# Changing an antibody Fv against probable N-acetyltransferase 14

Target, probable N-acetyltransferase 14 (possibly one domain): MPLREIDYGTKDYQQMLDLRYQVLRKPLGLEFTSEELDRGKKDILLGCFDDDELQGCCMLTDKGNGVAKLRQMAVRNGLQGTGIGRMLMIFAETVARDKGFKKLIMHARKSAVGFYEKLGYKIEGDEFLELTIPHYVMEKDL

Starting Fv: VH: QVQLVQSGAEVKKPGASVKVSCKASGYNFLDYYMHWVRQAPGQGLEWMGYILPEDGIIKYNEKFKGKATMTSDTSASTAYMELSSLRSDDTAVYYCARTPKSFRGKDTYWGQGTTVTVSS VL: DIVMTQSPSTLSASVGDRVTITCKASQSVDKWLAWYQQKPGKAPKLLISDATKLQSGVPSRFSGSGSGTEFTLTISSLQPDDFATYFCQQVGSHPFTFGQGTKLEIK

The predicted pose of the binder on its target:
């Protein structure tokens, strides 16, 4: 199951937008903004494929000072719990190291804290709400 | 230094529209909520909605859907709110407010307010 | 919408008094409640987040307590600078509703 970077504006990129829409945006009634799509040109886009079909994705955003933020983790409905998220995280860490980042951070849903802890991430600070959903900041030195 | 500077007071006739701006400085515009809150004369506060620019999310209070349109220009670090089909009961002070996603040493800031007066 | 009800609506007090303001939610908002202070002609100022967390630069005489549906703002010894209107706001559920306000007046 190949893990690869997704190039902006390709067929792979369109699959990533569709997956992010179905998993992250549609349940909340949200669309992509033009500003967010423009930012996607600057972010590192990562995918997990079965042949040419995208099964999961995430992205890395440069926050400065050697820190990357993991965002927009999405796994195809019906494929959660199959190890795709773990493979994407291992790949994201490898890509981040290769690009010179020293730390990964994310805003992890409270329900996903255990998943990230098993990957060596630690909670930093207090619980907070993002889009009315409980989250923690989690981070790991690379 | 974090600042939110709003556009100046507006006097409008019923049926017109108005666009209020909120220019942010001193922080990364993408990392924070930007809310809009109104206060009619002598009244309490009403939350109108927010933009979360990093994720491209806009959430309206249902009460203001169709009345208010919130947008932003990330390159200019500026949030906008347009009010359409103005009525006299749209007369209020309109505030922008920045809140953090996480309170890890980060504070809430408010703009100075923009008075919109709708007179017949 | 979650209705936030403050009591009292107006409160007269003297410098040095201990003051309490309550806020009741029509349904649970867990700890996701903020307290604001507003003086005439000024924007609101956040005093307390997450029901109990005092904001940077806010005097320690302010404190918050409560969870679920009932919350209290306490000023332990009222100072002249504290005469203002106080609002609670729930931020647990959209839309983020405010209480109607409590005007704290000098006696």
């Amino acid at each position: 199951m190949p893990l690869r970077e997704i190039d902006y504006g390709t067929k792979d990129y369109q699959q990533m937008l569709d997956l992010r829409y179905q998993v992250l945006r549609k349940p909340l009634g949200l669309e992509f903004t033009s500003e967010e799509l423009d930012r996607g040109k600057k972010d590192i886009l990562l995918g997990c494929f079965d042949d040419d079909e995208l099964q999961g994705c995430c992205m890395l955003t440069d926050k400065g000072n050697g820190v990357a933020k993991l965002r927009q983790m999405a796994v195809r409905n019906g494929l959660q719990g199959t190890g795709i998220g773990r493979m994407l995280m291992i790949f994201a860490e490898t890509v981040a190291r290769d690009k010179g980042f020293k730390k990964l951070i994310m805003h992890a849903r409270k329900s996903a804290v255990g998943f990230y802890e098993k990957l060596g991430y630690k909670i930093e600070g207090d619980e907070f709400l993002e889009l009315t959903i409980p989250h923690y900041v989690m981070e790991k030195d690379l | 230094q974090v600042q939110l500077v709003q556009s100046g007071a507006e006097v409008k006739k019923p049926g017109a529209s108005v666009k209020v701006s909120c220019k942010a400085s001193g922080y990364n515009f993408l990392d924070y909520y930007m809310h809009w809150v109104r206060q009619a004369p002598g009244q309490g506060l009403e939350w109108m909605g927010y933009i979360l620019p990093e994720d491209g999310i806009i959430k309206y209070n249902e009460k203001f859907k169709g009345k208010a349109t919130m947008t932003s220009d990330t390159s200019a670090s500026t949030a906008y709110m347009e009010l359409s089909s103005l009525r006299s009961d749209d007369t209020a002070v309109y505030y922008c407010a920045r809140t953090p996603k996480s309170f890890r040493g980060k504070d809430t800031y408010w703009g100075q307010g923009t008075t919109v007066t709708v007179s017949s | 919408d979650i209705v936030m009800t403050q009591s009292p609506s107006t409160l007269s007090a003297s410098v040095g008094d201990r003051v309490t303001i309550t806020c009741k939610a029509s349904q649970s908002v867990d700890k996701w409640l903020a307290w604001y202070q507003q003086k005439p002609g000024k924007a609101p100022k956040l005093l307390i987040s997450d029901a109990t967390k005092l904001q940077s630069g806010v005097p320690s005489r302010f404190s918050g307590s409560g969870s679920g549906t009932e919350f209290t703002l306490t000023i332990s010894s009222l100072q002249p600078d504290d005469f203002a209107t106080y609002f609670c706001q729930q931020v647990g559920s959209h839309p983020f509703t405010f209480g109607q306000g409590t005007k704290l007046e000098i006696k």

The site spans helical residues such as R25, E35 and R39, strands bearing K63, K69, R71, H107, V137 and E139, and the mostly looped stretch from D126 to T132.

Target residues have no prefix, while H: and L: mark the binder's heavy and light chains, each numbered sequentially. Nothing here is measured: structures are computed, and each outcome comes from comparing modelled interfaces. Each design is judged against its parent, the best so far.

## H:P53→V + H:F103→P

Which way does affinity move with H:P53→V + H:F103→P?

Prediction: Upward, and this becomes the parent. Neither old residue holds a steady contact. Now H:P103 in CDR-H3 rests against F128, a pairing that suits proline and aromatic rings, while H:V53 grazes R39. Nearby in CDR-H2, H:L52, H:G56 and H:I57 gain contacts. Either change could be responsible.

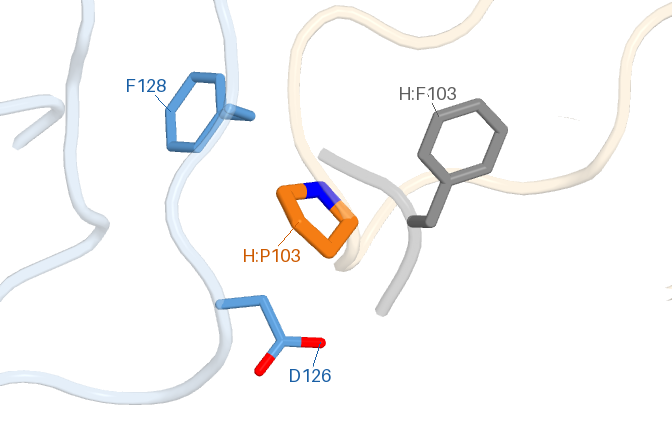
H:F103→P beside D126 and F128, with the old side chain gray, the new one orange and target residues blue. Here and below, any dashes link polar atoms that lie close in one sampled model; the text goes by what most predictions agree on, which may be fewer bonds.

## H:E54→D + H:R104→S

In which direction does H:E54→D + H:R104→S push binding?

Prediction: Downward. H:E54 forms salt bridges with K63, K69 and R71, and the shorter aspartate trades them for one with R39. Serine at H:104 gives up arginine's bridge to E139 and its packing against V137. Lost reach at either position could explain the decline.

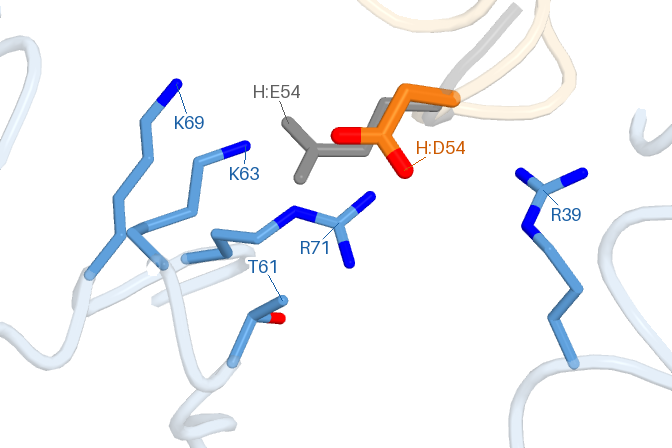
H:E54→D with R39, K63, K69 and R71.

## H:Y50→D + H:D55→S

What verdict describes the binding consequence of H:Y50→D + H:D55→S?

Prediction: Decline, and a large one. Aspartate cannot reproduce the packing of H:Y50 against nonpolar L131. H:S55 lies against E36, abandoning a salt bridge to R71 and hydrogen bonds to R25 and Q72. Its neighbours also lose contacts, suggesting a wider disturbance of CDR-H2.

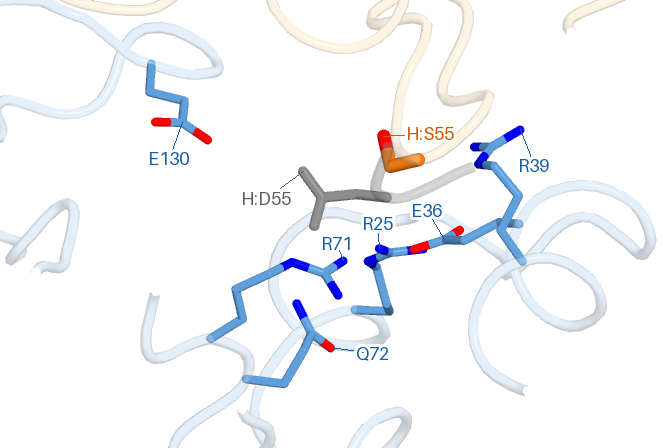
H:D55→S with R25, E36, R71 and Q72.

## L:W32→Y

Could L:W32→Y weaken the interaction?

Prediction: Yes, it likely does. This CDR-L1 tryptophan lies across E127, F128 and L129. Tyrosine keeps L129 and hydrogen-bonds to E127 but loses F128, while H:K101 leaves H107. The broader ring seems more valuable than the added hydrogen bond.

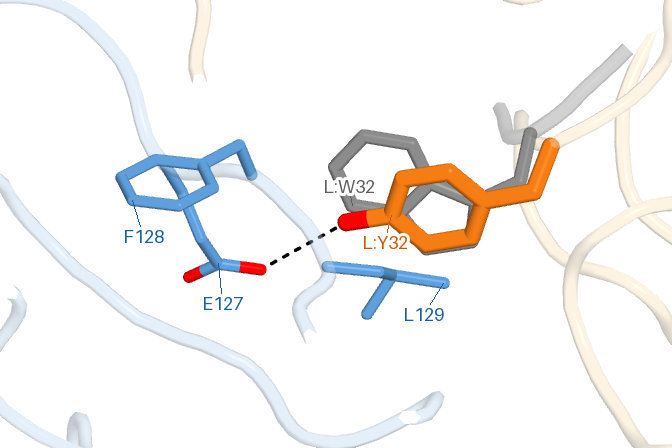
L:W32→Y with E127, F128 and L129.

## H:V53→E + H:E54→H

Good or bad for binding: H:V53→E + H:E54→H?

Prediction: Bad. H:E53 gains a salt bridge to R39. Histidine at H:54 still touches and hydrogen-bonds to R71, but the bridges to K63, K69 and R71 disappear. Again, pairing with R39 apparently fails to compensate for leaving that basic cluster without its glutamate.

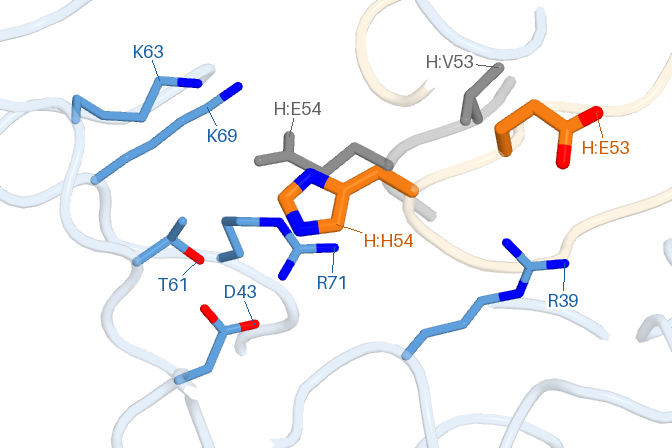
H:V53→E + H:E54→H with R39, K63, K69 and R71.

## H:P103→L + L:F96→M

Would H:P103→L + L:F96→M help or hurt the interaction?

Prediction: Hurt. H:P103 meets F128, and L:F96 in CDR-L3 meets T132, whereas neither flexible replacement keeps a steady contact. H:R104 also loses V137 and E139, perhaps because proline helps position its neighbour.

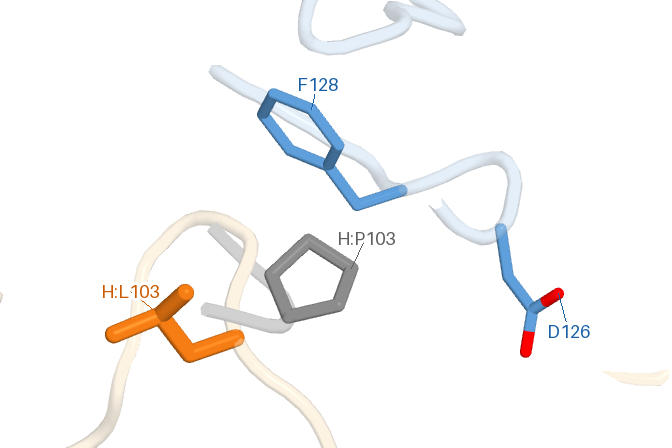
H:P103→L with D126 and F128.

## H:K101→H + L:G92→S

Which way does affinity move with H:K101→H + L:G92→S?

Prediction: Upward, and both changes carry forward. H:K101 touches H107 but puts positive charge near K69. Mostly neutral histidine keeps H107, avoids that repulsion, and adds packing and a hydrogen bond with E130. Position L:92 only brushes L129 and T132 either way, so the contacts point to H:101, though the pair does not isolate it.

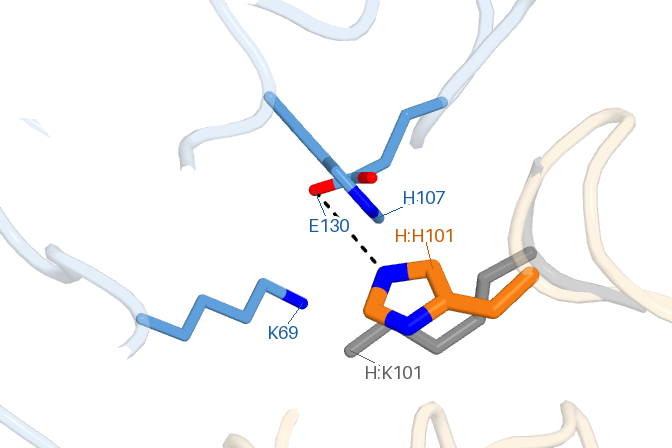
H:K101→H with K69, H107 and E130.

## H:D31→Q + H:Y50→I

In which direction does H:D31→Q + H:Y50→I push binding?

Prediction: Sharply downward. CDR-H1 loses the salt bridge from H:D31 to K63, and isoleucine, although nonpolar, misses tyrosine's contact with L131. Both designs that replace H:Y50 fall steeply, hinting that its ring matters, but each carries a second change.

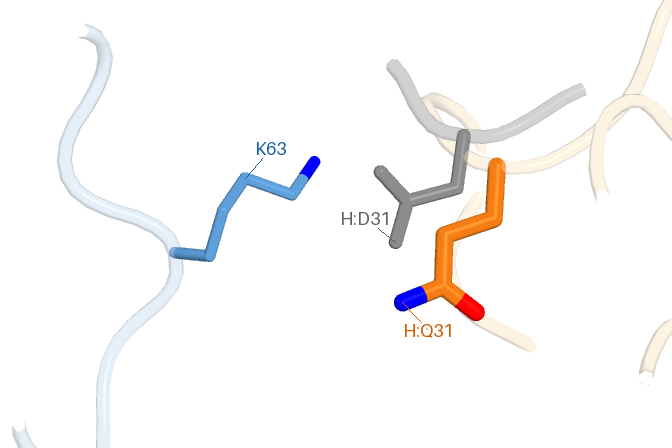
H:D31→Q with K63.

## H:S102→V

What verdict sums up the effect of H:S102→V on binding?

Prediction: Decline. Valine retains serine's contacts with H107 and F128 and adds V137, yet H:E54 loses its bridge to R71. The branched side chain may shift the fit, gaining local packing at a cost elsewhere.

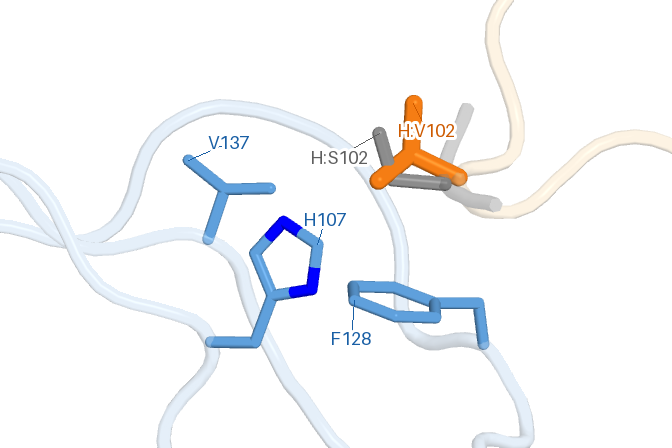
H:S102→V with H107, F128 and V137.

## H:I57→T

Could H:I57→T weaken the interaction?

Prediction: Unlikely; it should stay similar, and the parent keeps isoleucine. Threonine preserves the packing against R25, L30 and L131, and hydrogen-bonds to R25. Meanwhile H:D55 switches its salt bridge from R71 to R25 and no longer crowds the like-charged E130. The exchanges appear to balance.

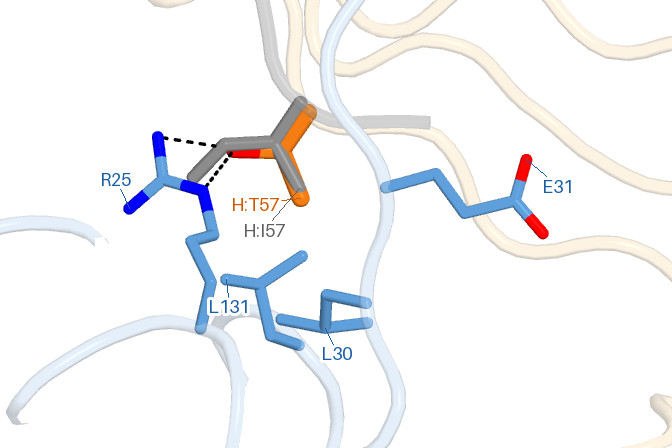
H:I57→T with R25, L30 and L131.

## H:H101→I

Good or bad for binding: H:H101→I?

Prediction: Good, making this the parent. Isoleucine keeps the packing against H107 and E130 without histidine's hydrogen bond, and H:P103 gains D126. A nonpolar side chain may fit better, but CDR-H2 also loses backbone hydrogen bonds to E31 and T33, so the contacts do not fully explain the gain.

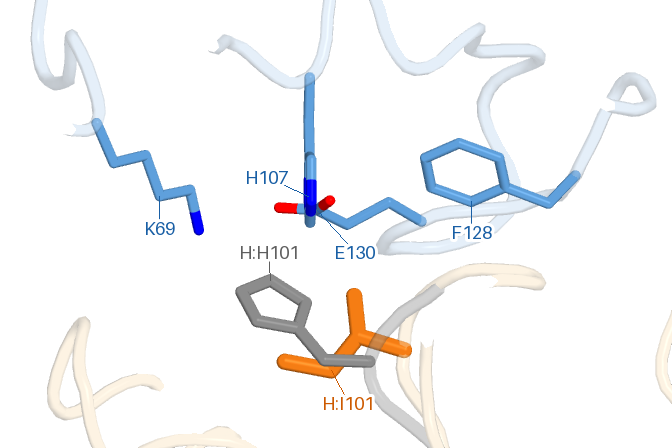
H:H101→I with K69, H107, F128 and E130.

## H:D31→N

Would H:D31→N help or hurt the interaction?

Prediction: Hurt. The salt bridge to K63 becomes a hydrogen bond. Because asparagine has nearly the shape of aspartate, the missing negative charge is the likely cause.

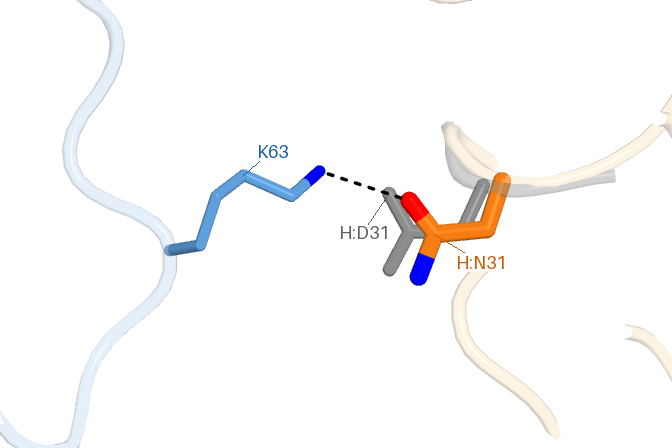
H:D31→N with K63.

## H:S102→P

Which way does affinity move with H:S102→P?

Prediction: Far downward. Serine sits against F128, but the proline variant cannot be placed reliably on the target, leaving no new contacts to read. Proline restricts the backbone and removes its amide hydrogen, which may distort CDR-H3 here.

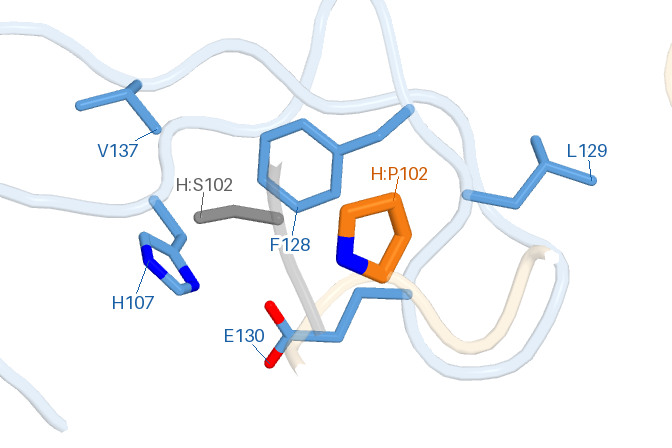
H:S102→P laid onto the parent's pose, with H107, F128, E130 and V137.

## H:I101→R + H:P103→Y

In which direction does H:I101→R + H:P103→Y push binding?

Prediction: Downward. Arginine keeps isoleucine's packing partners and bridges to E130, but returns positive charge beside K69. Tyrosine hydrogen-bonds to E124 and spreads over E124 to D126 and V137, giving up F128, while H:R104 loses V137. Repulsion, lost packing or both may outweigh the gains.

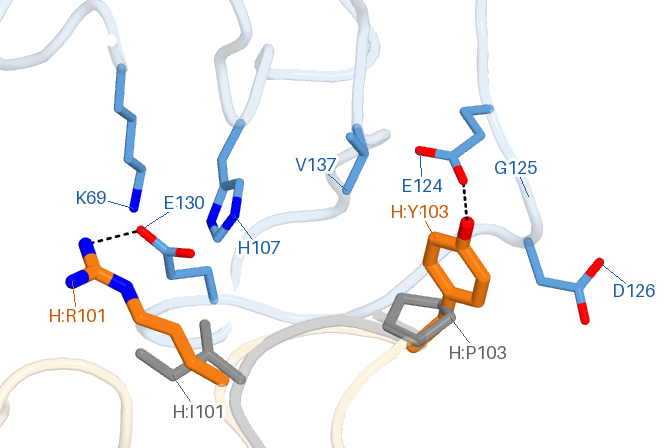
H:I101→R + H:P103→Y with K69, H107, E124, D126, E130 and V137.

## What the target wants

The best design carries H:P53→V + H:K101→I + H:F103→P + L:G92→S. It is predicted to bind far better than the start, and its interface is modelled with confidence.

Final Fv: VH: QVQLVQSGAEVKKPGASVKVSCKASGYNFLDYYMHWVRQAPGQGLEWMGYILVEDGIIKYNEKFKGKATMTSDTSASTAYMELSSLRSDDTAVYYCARTPISPRGKDTYWGQGTTVTVSS VL: DIVMTQSPSTLSASVGDRVTITCKASQSVDKWLAWYQQKPGKAPKLLISDATKLQSGVPSRFSGSGSGTEFTLTISSLQPDDFATYFCQQVSSHPFTFGQGTKLEIK

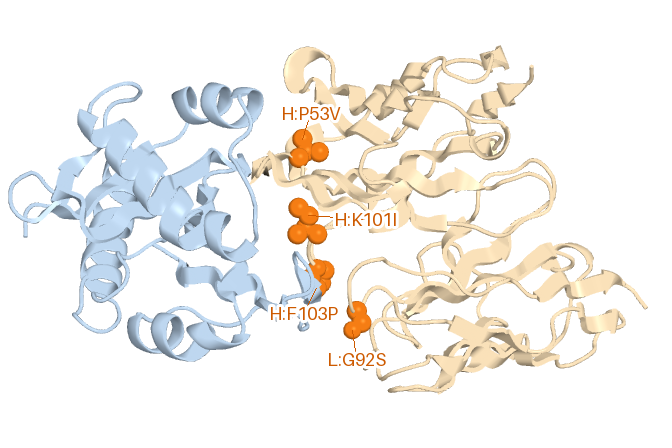
The final complex, with the target pale blue, the binder pale orange and side chains that differ from the start as orange spheres.

The predictions favor acids facing the basic cluster: aspartate at H:31 for K63, glutamate at H:54 to reach K63, K69 and R71, and aspartate at H:55 for R71. Along E127 to T132 they favor large rings at L:W32, H:Y50 and L:F96. In CDR-H3 they favor nonpolar H:I101, small H:S102, H:P103 against F128, and H:R104 reaching E139. Single changes support the preferences at H:31, H:101, H:102 and L:32, while the rest are inferred from pairs. H:57 accepts isoleucine or threonine.

The models argue against neutralizing those acids, shortening H:E54, shrinking the rings, placing positive charge near K69, or putting valine or proline at H:102.